A minibinder against a bacterial thioesterase domain-containing protein

The starting design is a 63-residue minibinder that lays its first strand alongside a strand of its target, a bacterial thioesterase domain-containing protein.

Target sequence: MHWHETNVTVRFNEADQWGMVWYANYFAYVEVARTEVLESVDLLPNQLVDLGFIAPIIHLECDYKAPARYNQKLTVRLTLLPQDVARLVFAFEIVDAEDRTCMVRGSTHQVLLKSNGTMVYKLKGELEKRIHRLARYFEVGTMH

Starting design: MRKSESISLVIDIDFDPDDGTVKVKVTYHDHDDDDDSRSETFYLDRKELKEFLKKLGLFFFFR

Backbone model:
Amino acid sequence: MHWHETNVTVRFNEADQWGMVWYANYFAYVEVARTEVLESVDLLPNQLVDLGFIAPIIHLECDYKAPARYNQKLTVRLTLLPQDVARLVFAFEIVDAEDRTCMVRGSTHQVLLKSNGTMVYKLKGELEKRIHRLARYFEVGTMH
Amino acid sequence: MRKSESISLVIDIDFDPDDGTVKVKVTYHDHDDDDDSRSETFYLDRKELKEFLKKLGLFFFFR
């Protein structure tokens, strides 16, 4: 299993008046990492729509272990968990870039749908190829 | 005296394909103050869902 890592720095507008990051802003940091990976395998939202599919989030969890602060340097760690045909499940951790103290950890769950909203029961064609490249990047077993 | 050091946020999004409404359930749990857990349920249309997710920085997760 491989973890994708990217660095972010907490900006002034991402923290409250006491310098603590708003809980929701941690998801924006995760989105940076997700975008880097999805772009590398041609699965950005617009590319997925071009294939006739969408992947809405249906569930997310976030455990807040310690607050991040203004100007703190963070590392976002992202991996793909084993999945069935109908879902993409990413696990993430956000840690202090220097001492690796965990600020938050969690997961996002997306369901794969055709653009008309119906379920995808079997991966085929180009979508299958791109999902396979995503799974290979994270060293996750394919199509189980 | 010691305040909570750990809080969990869970968001569940359930789409109704028939009428275009979206059920969003948000659960907060403070692990250090016993089982202090609160849930709120929102019924949104697609436009309201997009605005809700924009405020959370999650807009890129939906198409």

Binder residues Ile7, Leu9, Ile11 and Ile13 form backbone hydrogen bonds with target residues Tyr64, Cys62, Leu60 and Ile58, respectively. Beyond the strand, the binder's Phe15 rests on target Pro56, while the end of its helix and its phenylalanine-rich tail cover a neighboring surface that includes target Ala24, Phe27 and Ile57. All structures and binding effects described here are computed and would need to be confirmed by experiment. Each candidate changes the parent sequence, the best binder up to that point.

The first candidate, K55H, replaces a helix lysine that only grazes target Ala24. Predicted binding is essentially unchanged, and the parent sequence stays. Histidine touches Ala24 just as lightly, suggesting that this position contributes little.

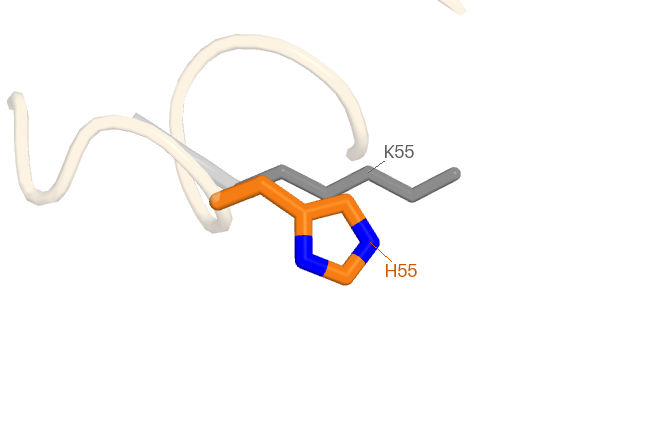
K55H, with the old side chain in gray and the new in orange; target residues, blue in other close-ups, are too distant to be drawn. In every panel, a dashed line is a polar contact in that particular model; some don't hold up in repeat predictions, and the text doesn't count them.

Next door, L56F changes a leucine that sits against target Ala24. It ranks about level and is not kept. The ring reaches target Phe27 as well as Ala24, and binder Phe60 gains target Leu44 and Pro45, so added contact need not bring an advantage.

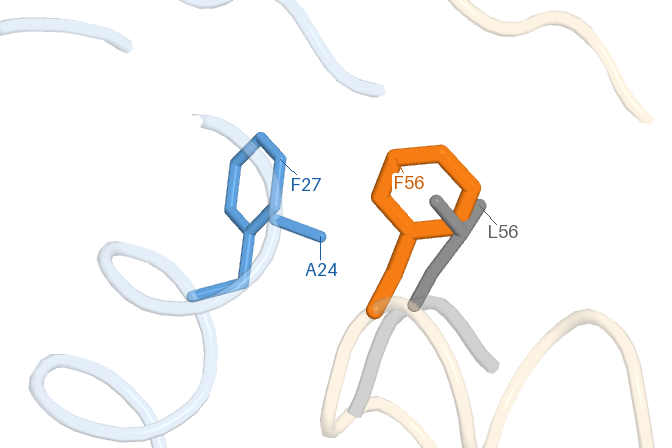
L56F beside target Ala24 and Phe27.

V10L alters a strand valine lying against target Glu61. This candidate ranks worse and is dropped. It cannot be placed reliably on the target, so contacts offer no explanation, although valine's branching near the backbone may suit a strand better than leucine does.

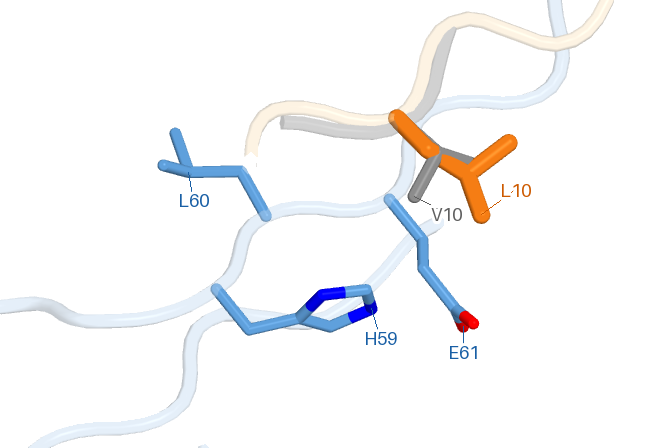
V10L with target His59, Leu60 and Glu61.

S6L/F61Y changes a loop serine that brushes target Tyr64 and Lys65, and a tail phenylalanine packed against target Arg34 and Ile57. Predicted binding is stronger, and this becomes the parent sequence. Leu6 nestles against target Tyr23 and Tyr64 and hydrogen-bonds to Tyr23 through its backbone, while Tyr61 finds no steady partner. Covering aromatic rings with leucine is a plausible gain, but neither change is tested alone.

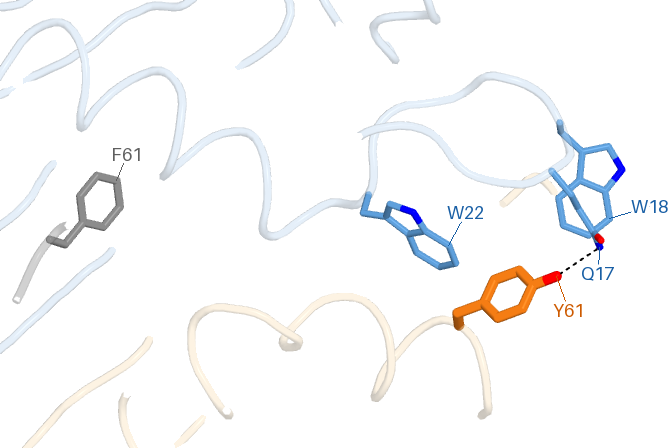
F61Y near target Gln17, Trp18 and Trp22, with the old binder laid onto the new pose.

E5A/L6R replaces that leucine, along with a glutamate at the fringe of target Tyr23. The pair ranks worse and is discarded. The binder shifts: Ala5 meets target Asp63, Arg6 pairs with the backbone of target Tyr64, and Ile7 takes over packing on both tyrosines. Losing leucine's nonpolar cover may be the cost, though the alanine could contribute.

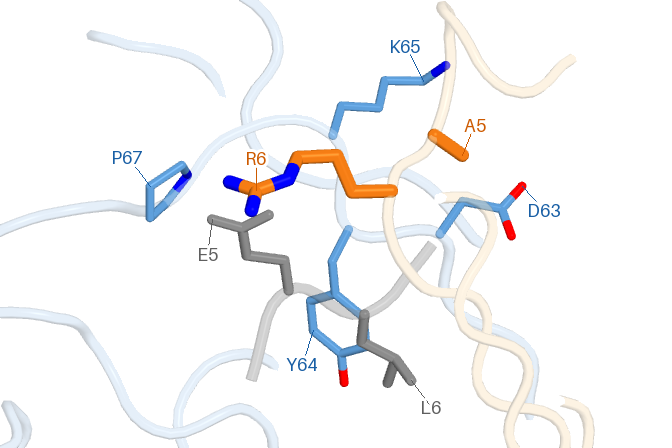
E5A/L6R with target Asp63, Tyr64, Lys65 and Pro67, the old binder laid onto the new pose.

In L9I/F15L, the outgoing leucine pairs with target Cys62 and leans on Tyr64, and the outgoing phenylalanine covers target Pro56 and Ile58. Predicted binding is far weaker, so both stay. No dependable pose emerges; altered branching at 9, the smaller side chain at 15, or both may spoil the fit.

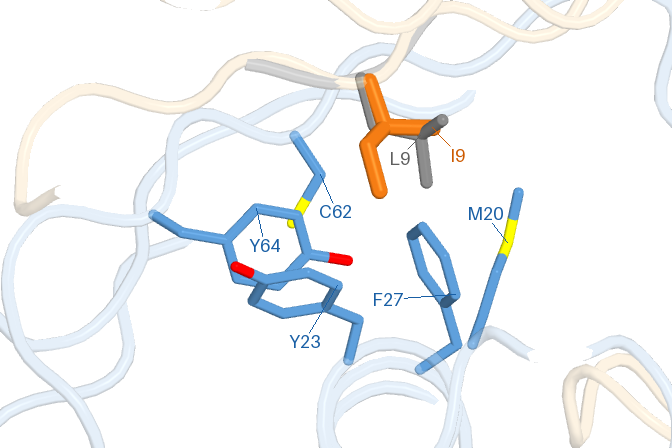
L9I among target Met20, Tyr23, Phe27, Cys62 and Tyr64.

I7K/I11Y changes two strand isoleucines, the first backbone-paired with target Tyr64, the second both paired with and packed against target Leu60. It ranks far worse and is set aside. Its placement is uncertain, but tyrosine may be too bulky beside Leu60, and lysine may support the strand less well.

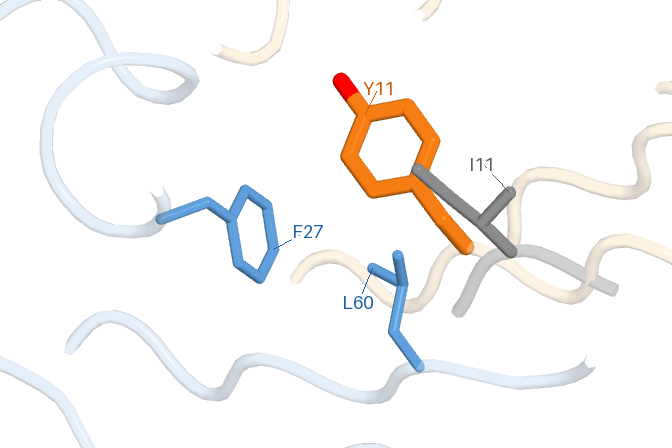
I11Y with target Phe27 and Leu60.

I7V/V10P varies the same isoleucine opposite target Tyr64, plus Val10, which now only skims target His59, Leu60 and Glu61. Predicted binding is much weaker, and the parent sequence stands. There is no reliable pose to inspect. Proline is the likelier culprit, because it lacks an amide hydrogen and distorts strands.

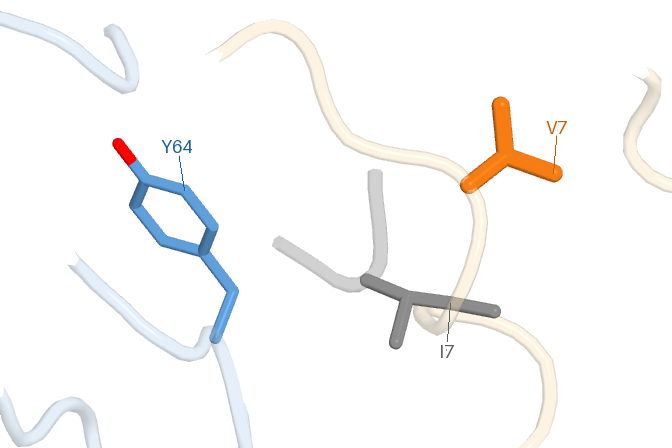
I7V beside target Tyr64, with the candidate laid onto the earlier design's pose.

S8R replaces a strand serine in slight contact with target Cys62, Asp63 and Tyr64. The ranking hardly moves, and serine is retained. Arginine forms salt bridges with target Glu61 and Asp63, but the cost of shedding water and ordering a long side chain may cancel their benefit.

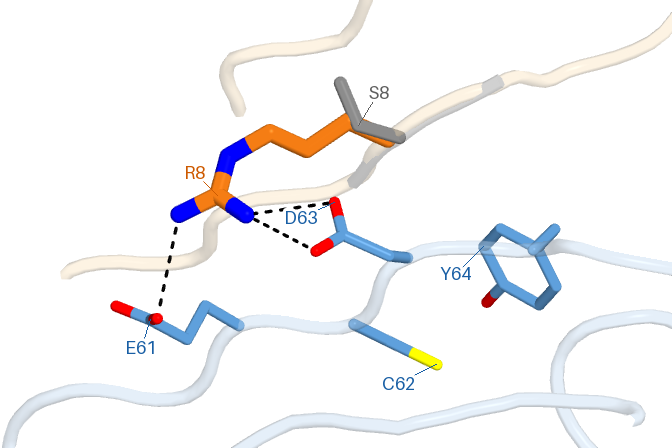
S8R with target Glu61, Cys62, Asp63 and Tyr64.

R2M/V10L changes a loop arginine that grazes target Met20, and again the valine near target His59 to Glu61. The candidate ranks far worse and is not adopted. Its pose is unresolved, as with V10L alone, which points toward the leucine without clearing the methionine.

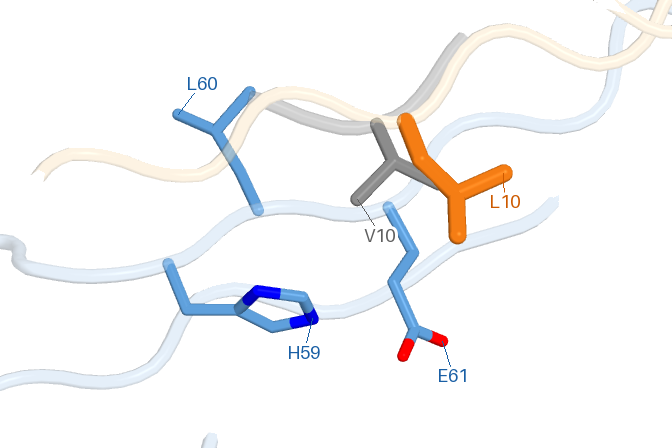
V10L alongside target His59, Leu60 and Glu61.

F15Y adds a hydroxyl to the ring resting on target Pro56 and Ile58. It ranks better and enters the parent sequence. Tyr15 keeps those contacts, packs against target Ile57 and hydrogen-bonds to its backbone. Elsewhere, binder Ile13 reaches Ile57, and the backbones of binder Leu56 and Phe59 bond to target Ala28 and Glu31, respectively. Tyrosine probably suits this site because it satisfies a backbone polar group while preserving the nonpolar packing.

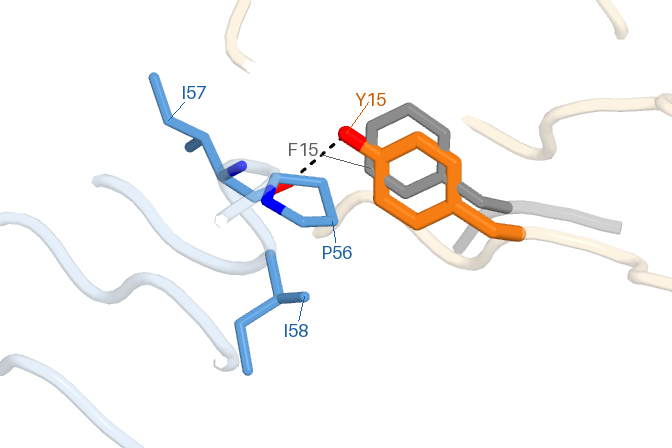
F15Y with target Pro56, Ile57 and Ile58.

R2Q/D12E changes Arg2, now lightly touching target Trp18, and a strand aspartate hydrogen-bonded to target His59. Predicted binding is far weaker, and neither change is kept. No trustworthy pose results. Glutamate preserves the charge but may be too long for the histidine bond, and loss of the arginine may also matter.

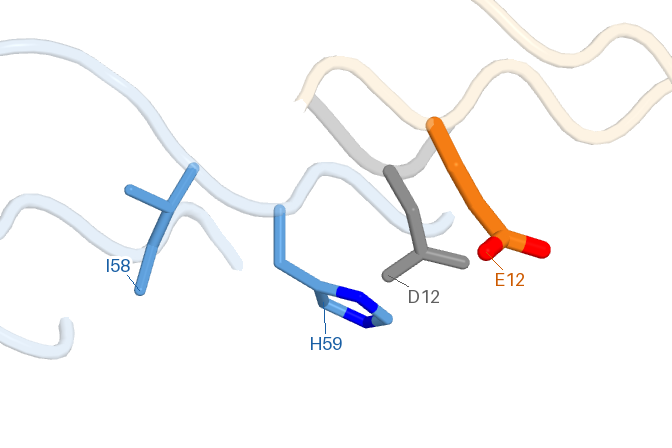
D12E near target Ile58 and His59, with the candidate laid onto the earlier design's pose.

I7L/Y61K alters the isoleucine paired with target Tyr64, and Tyr61, which by now lies against target Pro45, Leu48 and Ala55 and pairs with the Ala55 backbone. This combination ranks worse and is dropped. Leu7 keeps its backbone bond and covers target Tyr23 and Tyr64, but binder Leu6 loses them. Lys61 touches target Pro45, Asn46 and Val49, without the Ala55 bond. Either rearrangement could account for the decline.

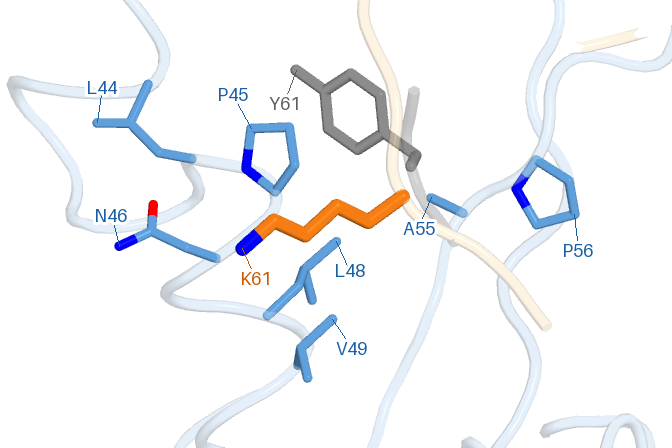
Y61K among target Leu44, Pro45, Asn46, Leu48, Val49, Ala55 and Pro56.

I7D changes only the isoleucine opposite target Tyr64. Predicted binding is much weaker, so isoleucine remains. Asp7 holds the backbone pairing and adds a hydrogen bond to target Tyr23, yet the binder shifts, and its Leu6, Ile13 and Leu58 lose target Tyr23, Ile57 and Phe27, respectively. Aspartate, charged and a poor strand former, seems to unsettle packing well beyond its own site.

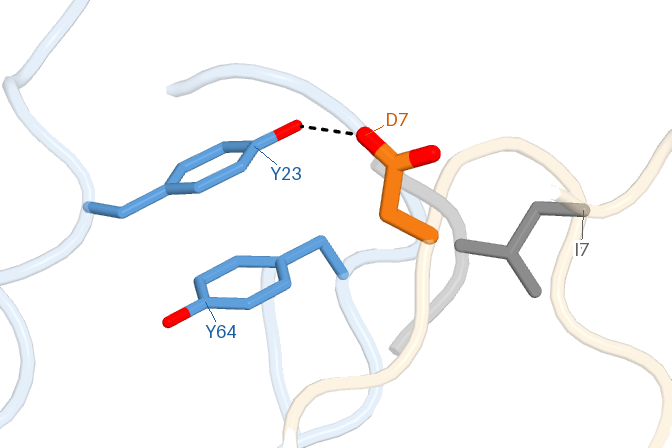
I7D with target Tyr23 and Tyr64.

S8R returns in the parent sequence carrying Tyr15, where serine still only brushes target Cys62 to Tyr64. Predicted binding is about the same, and the change is left out. The salt bridges to target Glu61 and Asp63 reappear, again with no evident net benefit.

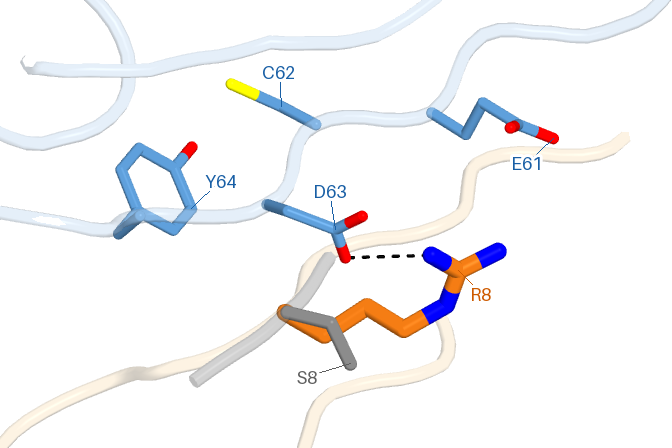
S8R beside target Glu61, Cys62, Asp63 and Tyr64.

P17L/L53F changes a loop proline with no lasting target contact and a helix leucine that just reaches target Ile57. The candidate ranks better and becomes the parent sequence. Phe53 packs against Ile57, Leu17 finds no steady partner, and binder Arg63 lets go of target Val49. The larger ring plausibly fills space over Ile57, though an effect of Leu17 on the loop cannot be excluded.

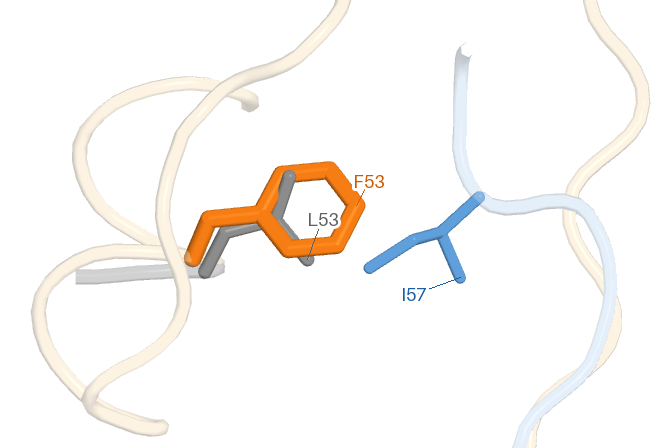
L53F with target Ile57.

I7D is then tried in this parent sequence, where Ile7 still pairs with target Tyr64. It ranks far worse and is rejected. This time no reliable pose is found, consistent with aspartate disturbing the strand.

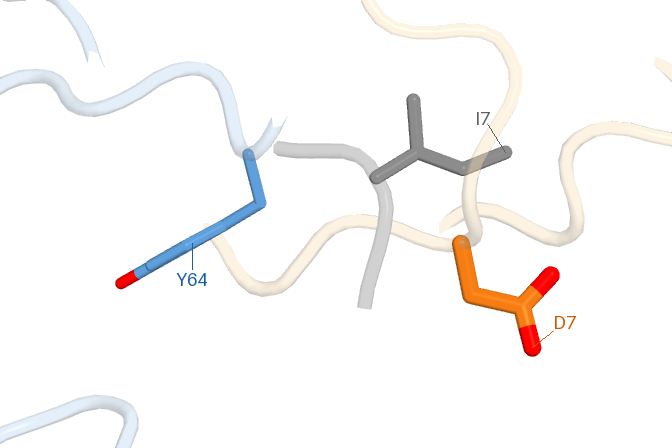
I7D beside target Tyr64, with the candidate laid onto the earlier design's pose.

The best design overall carries S6L/F15Y/P17L/L53F/F61Y. It ranks far better than the starting design, and its interface is predicted with confidence.

Final design: MRKSELISLVIDIDYDLDDGTVKVKVTYHDHDDDDDSRSETFYLDRKELKEFFKKLGLFFYFR

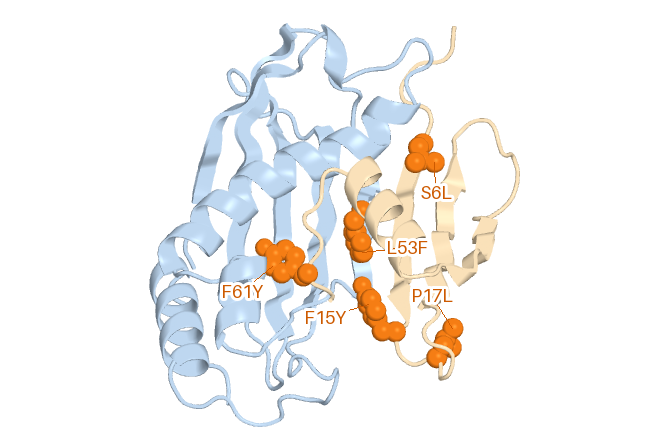
The whole final complex, with the target in pale blue, the binder in pale orange and side chains that differ from the start as orange spheres.

For this target, the predictions favor a binder strand paired through positions 7, 9, 11 and 13 with the target segment from Ile58 to Tyr64. That strand does best with its original nonpolar residues, including Ile7 and Val10, and with Asp12 bonding to target His59. At one end, leucine at 6 covers target Tyr23 and Tyr64. At the other, tyrosine at 15, the only gain isolated by a single change, combines packing with a hydrogen bond to the backbone of target Ile57. Large nonpolar or aromatic side chains complete the interface: Phe53 on target Ile57, Leu58 on target Phe27 and Leu60, and Phe59, Tyr61 and Phe62 across the patch around target Pro45 and Pro56.

The predictions disfavor aspartate at 7 and leucine at 10. On the less certain evidence of paired changes, they also argue against proline or a bulky ring within the strand, a longer acid at 12, a smaller side chain at 15, and positive charges at 6 or 61. Salt bridges from position 8 bring no predicted advantage.